User: A phenylalanine on a target loop sits among several side chains of my nanobody. The target is 2-amino-4-hydroxy-6-hydroxymethyldihydropteridine pyrophosphokinase from unclassified Candidatus Omnitrophota.

Target sequence: MPVCYLGIGSNLGKREKNIKEAIKRINALEETKVIAASGLIETEPIGGPAGQPLFLNGALKIKTKLNAAELLKRLKKIEQELGRVKAARFAARVIDLDILFYGNKIIKRKNLKVPHPRVFMREFVLRPLSELL

Starting nanobody: QVQLQESGGGLVQAGGSLRLSCAASGSISDILMMGWYRQAPGKQRELVAVILAERTHYADSVKGRFTISRDNAKNTVYLQMDSLRPEDTAVYYCNALLRSRLNVHYWGQGTQVTVSS

A model of the two together, with the target as the first chain:
């Protein structure tokens, strides 16, 4: 089972509750277990409409037998079920889930890039992720 | 506090190869990520490659030609540069980010790479 790392964030509603609920749903995915979660940090949104609320950002360490494409599909479904609204890019979100690393694989597809392209340059990703590495 | 010492630069003909080394000392257990940047005359310093644990990332201009690697026992990061082109001419800088200060880059003094046509 490859070890994978996910980014998790929320800037709408009860942010910590949203994150906890997302973690529960990820842990409930078949052949998947959340092994660790980082602390949360509060950050300003990057891009998108002005006046957005602050994010809580964290990272998750998981094990899964789902391949990367299937994992992404399941994560996007969790975002939809928790109330992600289709809006302008980078708009406020109940939950935001990204695959940062999928084992040590390099994947470059139209909808799926692993390692996530921005993981190496963003402190709000690196800080929580560093707790789990 | 980390100190970074680069070596391995020099003059090489186009199509040739060089291997740069960067030895880290000081608070090495606090290092999260190391990498290489470069700066050509009159240009801004740009990312070349980074390594975080065993994971790597490359600028598009060097993918397939350059390889970053790390020897954890020696606290040394390498940049193997193959198929060098004149546009790779620059001062190459080693870089580190520390877990305790992710907003501060630590830099070496730089090593010159010159690729002649």
């Amino acid at each position: 089972m490859p070890v994978c790392y996910l980014g998790i964030g929320s800037n709408l509603g009860k942010r910590e509750k949203n994150i906890k609920e997302a973690i529960k749903r990820i842990n409930a995915l078949e052949e998947t277990k959340v092994i660790a979660a980082s602390g949360l940090i509060e950050t300003e949104p990057i891009g998108g409409p002005a006046g957005q609320p602050l994010f809580l950002n964290g990272a998750l360490k998981i094990k899964t037998k789902l391949n990367a494409a299937e994992l992404l599909k399941r994560l996007k479904k969790i975002e939809q079920e928790l109330g992600r609204v289709k809006a302008a890019r980078f708009a406020a979100r109940v939950i935001d889930l990204d695959i940062l690393f999928y084992g040590n694989k390099i994947i470059k597809r139209k909808n799926l890039k692993v390692p996530h392209p921005r993981v190496f340059m963003r402190e709000f990703v690196l800080r929580p992720l560093s707790e789990l590495l | 506090q980390v100190q970074l010492q680069e070596s391995g630069g020099g003059l090489v003909q186009a199509g040739g190869s060089l291997r740069l080394s960067c030895a880290a000392s000081g608070s090495i257990s606090d290092i999260l990520m190391m990498g290489w940047y470069r700066q050509a005359p009159g240009k801004q310093r740009e990312l070349v490659a980074v390594i975080l644990a065993e994971r790597t990332h490359y600028a598009d201009s060097v993918k397939g030609r350059f390889t970053i690697s790390r020897d954890n026992a020696k606290n040394t990061v390498y940049l193997q540069m193959d198929s060098l082109r004149p546009e790779d001419t620059a001062v190459y800088y080693c870089n580190a980010l520390l877990r305790s200060r992710l907003n501060v880059h630590y830099w070496g003094q730089g090593t010159q790479v010159t690729v002649s046509s």

How do they meet?

Expert: That residue is target F120, numbering each chain sequentially rather than by an antibody scheme. Binder M33, V50, L52 and H57 surround it, while CDR3 reaches a helix carrying target E123, L126, R127 and S130. Every structure and effect on binding here comes from computation, not experiment. Each step modifies the reference, meaning the best design so far.

User: Binder L102 in CDR3 rests against target E123, L126 and R127. Characterise the effect of L102I on binding.

Expert: Neutral: predicted binding is about the same, and the starting design remains the reference. Isoleucine keeps L126 and R127 but loses E123, suggesting that this last contact matters little.

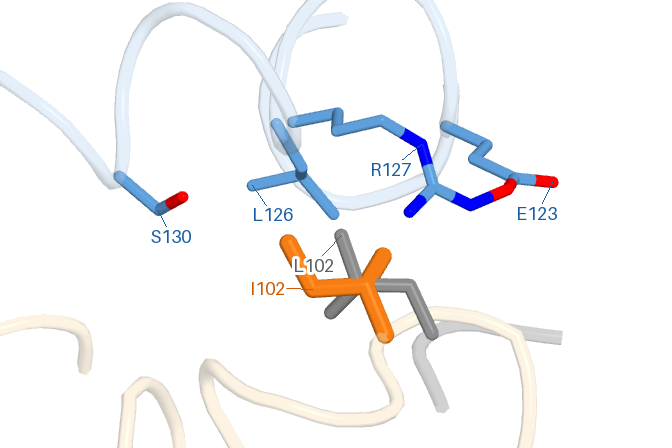
L102I beside target E123, L126, R127 and S130, with the old side chain gray, the new one orange and target residues blue. Only one of the repeated predictions is pictured each time, with dashes for its possible hydrogen bonds; only those that persist from model to model count as bonds in the text.

User: Binder M33 in CDR1 touches target F120, and L102 lies on the helix. Will the target be bound less tightly after M33F with L102D?

Expert: Yes, far less tightly by prediction, and no reliable pose emerges. Phenylalanine may crowd F120, or aspartate may be repelled by target E123, but neither swap is isolated.

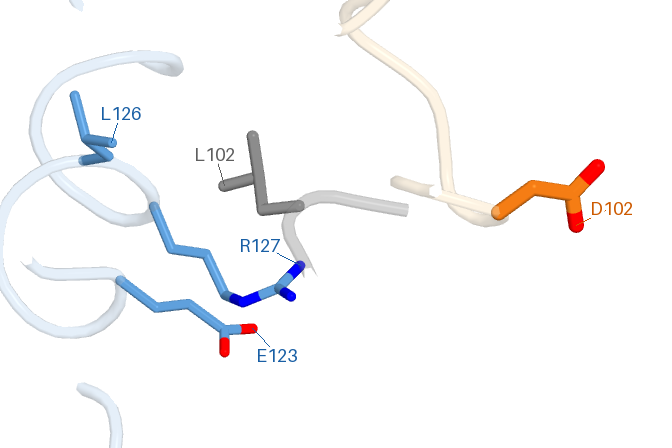
L102D laid onto the reference pose, with target E123, L126 and R127.

User: Binder V50 in CDR2 touches target F120, and R99 in CDR3 hydrogen-bonds to the backbone of target S130. Rate V50I with R99W.

Expert: Very harmful, most likely: the complex cannot be modelled with confidence. Both swaps add hydrophobic bulk, and tryptophan may forfeit the hydrogen bond, though this step cannot apportion blame.

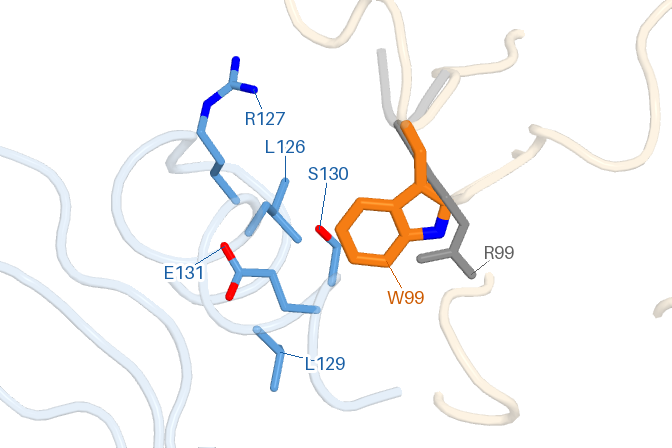
R99W laid onto the reference pose, with target L126, R127, L129, S130 and E131.

User: Characterise V50I alone, at that same contact with target F120.

Expert: Unfavourable: predicted binding suffers. Isoleucine still touches F120, so the contacts do not explain the loss. The drop is smaller than with the pair, which suggests that R99W adds harm of its own.

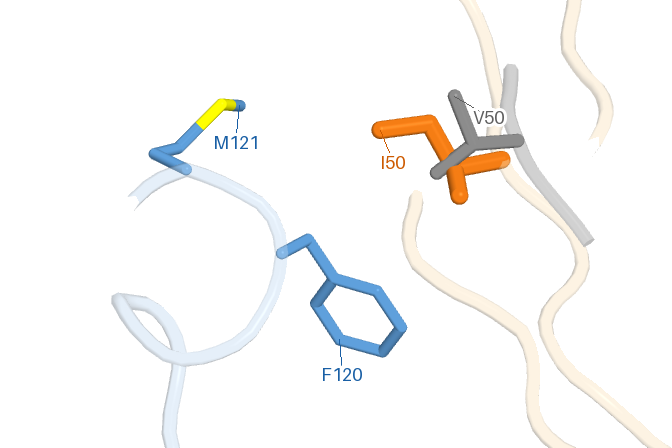
V50I beside target F120 and M121.

User: Will binding be weaker after L102P, replacing the leucine against target E123, L126 and R127?

Expert: Yes, it is predicted to be far weaker, with no dependable placement of the binder. Proline restricts the backbone and has less reach than leucine or isoleucine, so it may distort CDR3 and leave the helix uncovered.

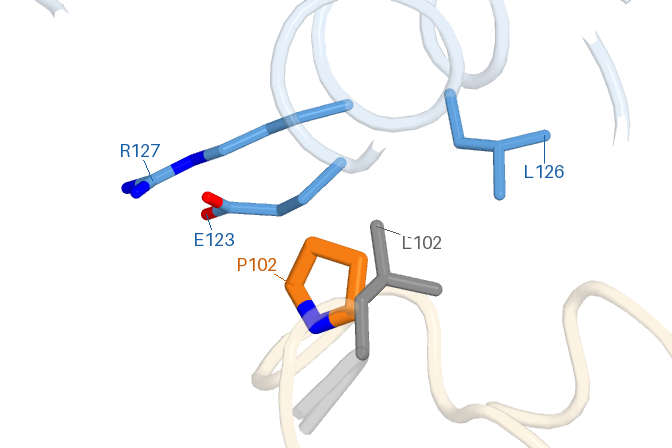
L102P beside target E123, L126 and R127.

User: Binder L52 in CDR2 bridges target F120 and L133. Rate L52V.

Expert: Strongly harmful, according to the prediction. The pose becomes uncertain, so new contacts cannot be assigned. Valine is one carbon shorter and probably cannot span the two hydrophobic residues.

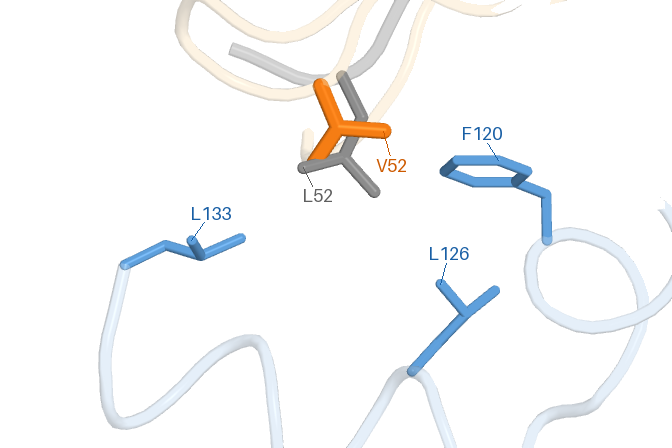
L52V beside target F120, L126 and L133.

User: Binder L97 in CDR3 only grazes target L126. Characterise the effect of L97W.

Expert: Very unfavourable: computed binding falls sharply, and no convincing complex forms. A light contact need not mean spare room, and the large indole ring may simply not fit.

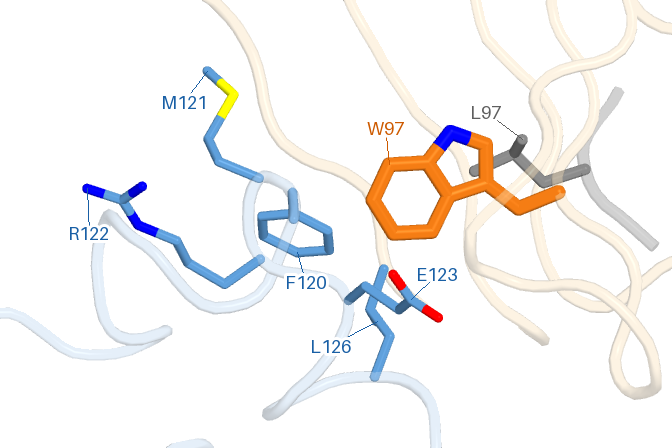
L97W beside target F120, M121, R122, E123 and L126.

User: Binder L32 in CDR1 touches target S130, while R55 in CDR2 lies against target F101 and hydrogen-bonds to the G103 backbone. Will L32I with R55K loosen binding?

Expert: Yes, a large loss is predicted, leaving the pose unresolved. Both swaps look conservative, but isoleucine branches closer to the backbone and lysine lacks arginine's flat guanidinium group. Either difference could matter.

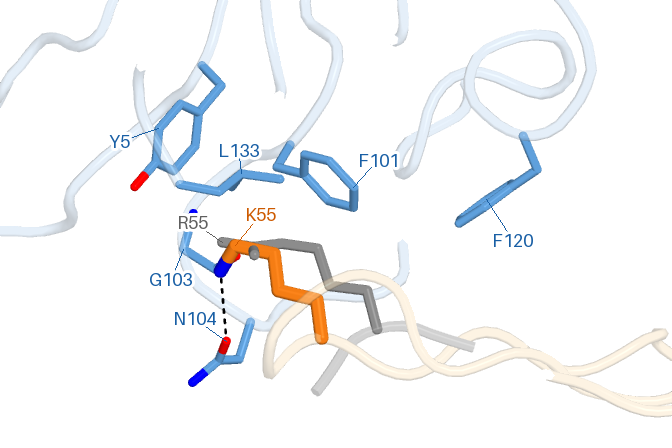
R55K beside target Y5, F101, G103, N104, F120 and L133.

User: Rate L52F with L102V, changing the binder leucines on target F120 and L133 and on the helix.

Expert: Very harmful, most likely, with no trustworthy pose in the model. A rigid ring may overfill the space at binder 52, or valine may fall short of the helix. Their effects cannot be separated.

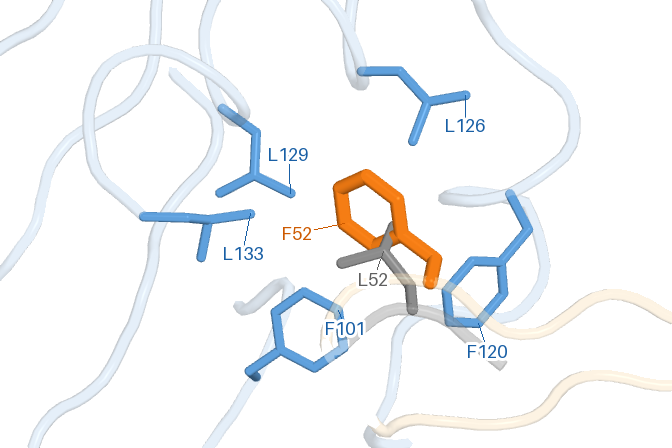
L52F beside target F101, F120, L126, L129 and L133.

User: Characterise R99P, which replaces the arginine bonded to the backbone of target S130.

Expert: Strongly unfavourable: predicted binding suffers badly, and the binder has no clear placement. Proline cannot donate that hydrogen bond and may also bend CDR3, so the loss need not reflect the bond alone.

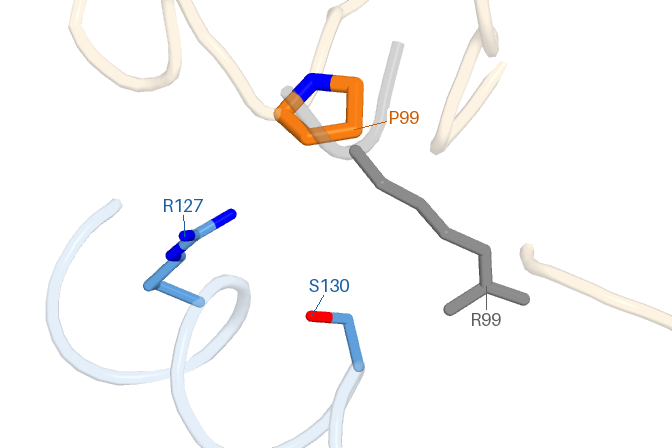
R99P beside target R127 and S130.

User: Binder L32 meets target S130, and R55 meets target F101 and G103. Will the target be held less tightly after L32H with R55I?

Expert: Yes, much less tightly in the prediction, which offers no secure pose. Histidine brings polarity to a packing position, and isoleucine lacks arginine's reach. Either or both may be responsible.

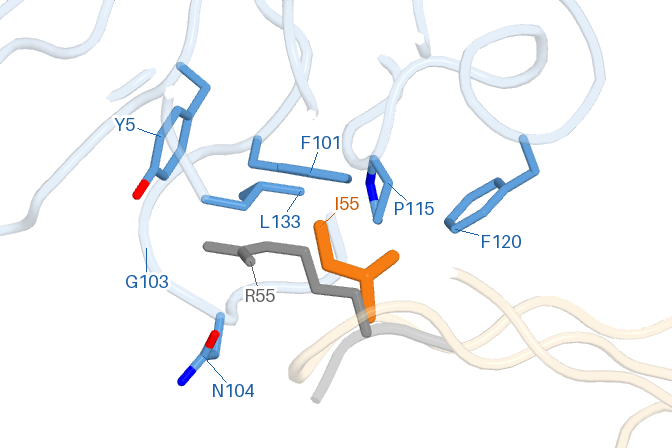
R55I laid onto the reference pose, with target Y5, F101, G103, N104, P115, F120 and L133.

User: Binder H57 in CDR2 sits against target F120. Rate H57F together with L102I at the helix contact.

Expert: Very harmful, by prediction, and the new contacts are unknown. Since L102I alone is about neutral, suspicion falls on H57F or the combination. Histidine's smaller, polar ring may suit this spot better.

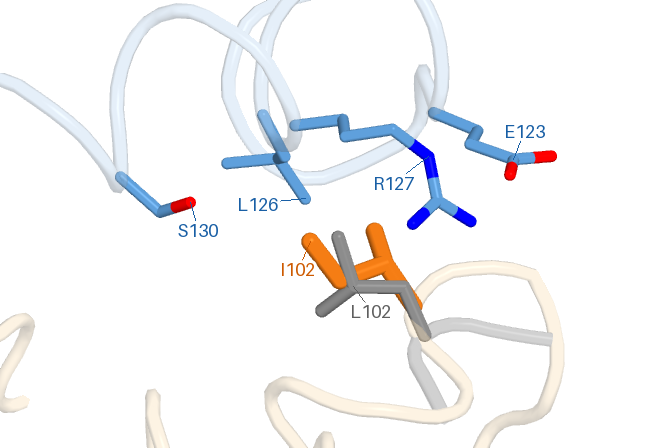
L102I beside target E123, L126, R127 and S130.

User: Characterise M33N, replacing the methionine that lies against target F120.

Expert: Unfavourable: modelled binding weakens. Asparagine makes a hydrogen bond to the F120 backbone, but this short side chain apparently gains too little to repay the lost packing.

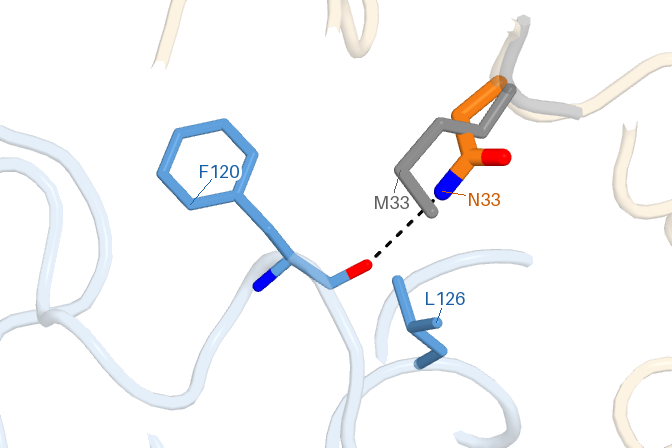
M33N beside target F120 and L126.

User: Binder E54 in CDR2 hydrogen-bonds to target N104, next to R55 on target F101 and G103. Will binding be weaker after E54Q with R55F?

Expert: No, it is predicted to be tighter, and this pair becomes the reference. Q54 only brushes N104 and the G103 bond is gone, but F55 nestles against target Y5, F101 and F120. Binder A53 also gains contact with target L133. The aromatic cluster plausibly outweighs the lost hydrogen bonds, although neither swap is tested alone.

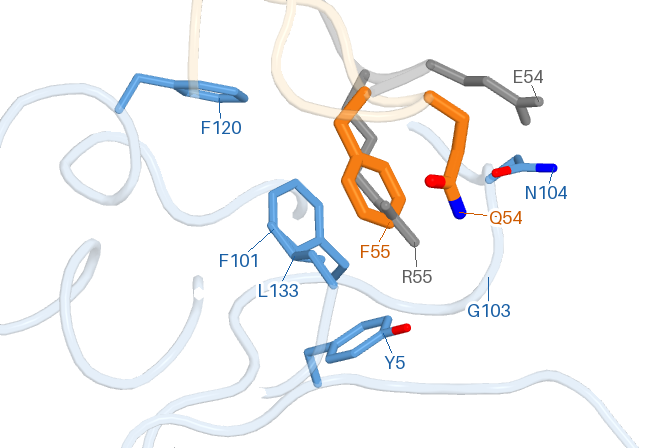
R55F and E54Q beside target Y5, F101, G103, N104, F120 and L133.

User: Binder V50 and L52 both touch target F120, and L52 also reaches L133. Rate V50L with L52D on this new reference.

Expert: Severely harmful, most likely, as no credible pose is computed. Burying aspartate's charge among hydrophobic residues should be costly, and the larger leucine at 50 may contribute. The reference stays.

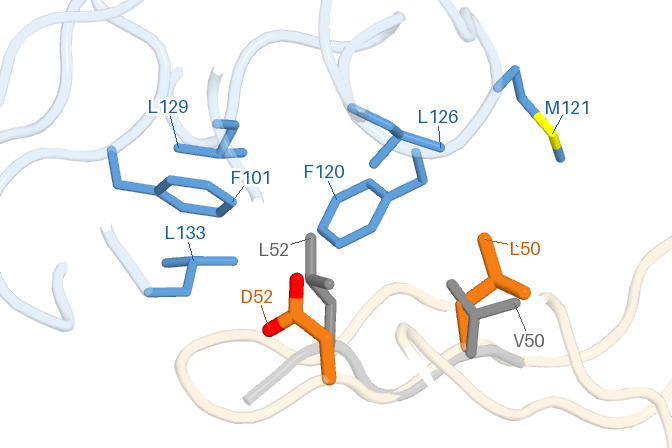
L52D and V50L laid onto the reference pose, with target F101, F120, M121, L126, L129 and L133.

User: Binder M33 still rests on target F120. Characterise the effect of M33R.

Expert: Favourable: predicted binding improves, and M33R joins the reference. Arginine hydrogen-bonds to the F120 backbone, and binder L52 gains contact with target L126. Asparagine also bonds to that backbone yet fares worse, so the bond alone is no explanation. Arginine's length may allow better seating, though the two swaps are made on different references.

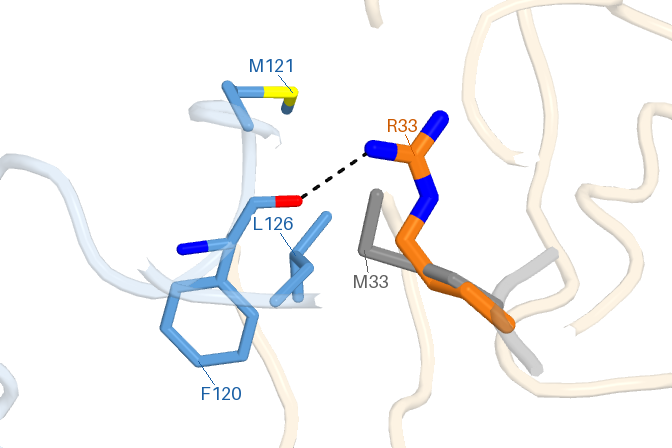
M33R beside target F120, M121 and L126.

User: Binder A53 in CDR2 touches target L133. Will the target be bound less tightly after A53R?

Expert: Yes, less tightly in the model, so alanine stays. Arginine keeps the L133 contact, but binder L52 loses target L126. The extra bulk may nudge CDR2 out of its close fit.

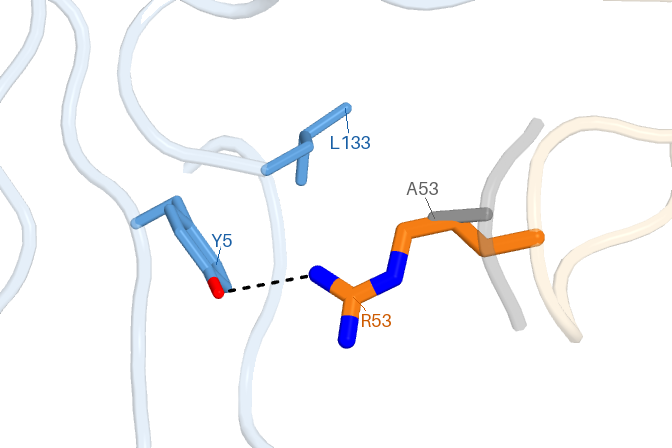
A53R beside target Y5 and L133.

User: Binder L52 now contacts target F120, L126 and L133. Rate L52I.

Expert: Harmful, by prediction, so leucine stays. Isoleucine retains only F120, and binder A53 loses L133 too. As with valine, branching next to the backbone seems to limit its reach across this patch.

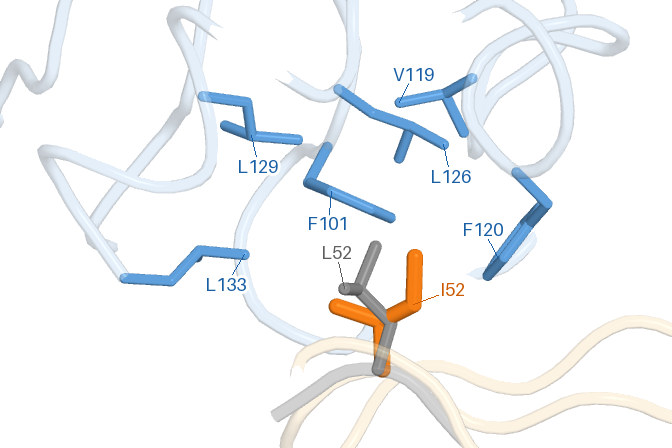
L52I beside target F101, V119, F120, L126, L129 and L133.

User: Which design comes out best, and what does this target want?

Expert: The best carries M33R, E54Q and R55F. It has a confidently modelled interface and is predicted to bind far better than the start.

Final sequence: QVQLQESGGGLVQAGGSLRLSCAASGSISDILRMGWYRQAPGKQRELVAVILAQFTHYADSVKGRFTISRDNAKNTVYLQMDSLRPEDTAVYYCNALLRSRLNVHYWGQGTQVTVSS

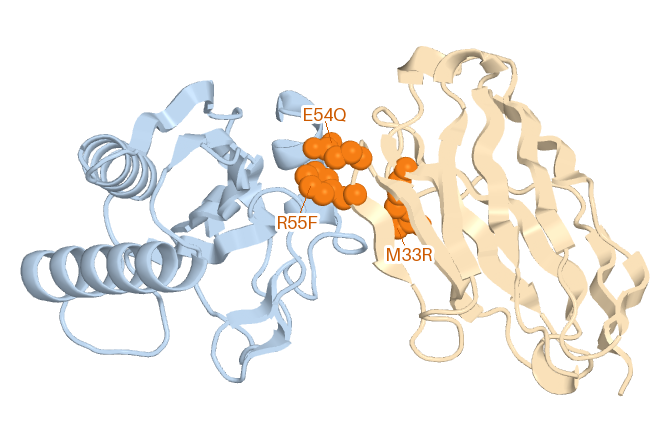
The whole final complex, with the target pale blue, the binder pale orange and the side chains changed by M33R, E54Q and R55F as orange spheres.

The predictions favour a closely fitted, largely hydrophobic collar around target F120. On the binder, that means leucine at 52 to span target F120, L126 and L133, valine at 50, a small alanine at 53 and probably histidine at 57. They also favour arginine at 33, reaching the F120 backbone, and phenylalanine at 55 against target Y5, F101 and F120, with the caveat that it arrives alongside glutamine at 54.

Along the target helix, binder L32 and L102 supply the packing, and isoleucine is tolerated at 102 as a single swap. Binder R99 seems worth keeping, although its hydrogen bond does not appear in the final interface.

The predictions disfavour proline at binder 99 or 102, bulky replacements at 53 or 97, asparagine at 33, and valine or isoleucine at 52. Aspartate against the hydrophobic patches is also suspect, though it appears only in paired swaps. Around target F120, shape and reach appear to matter as much as hydrophobicity.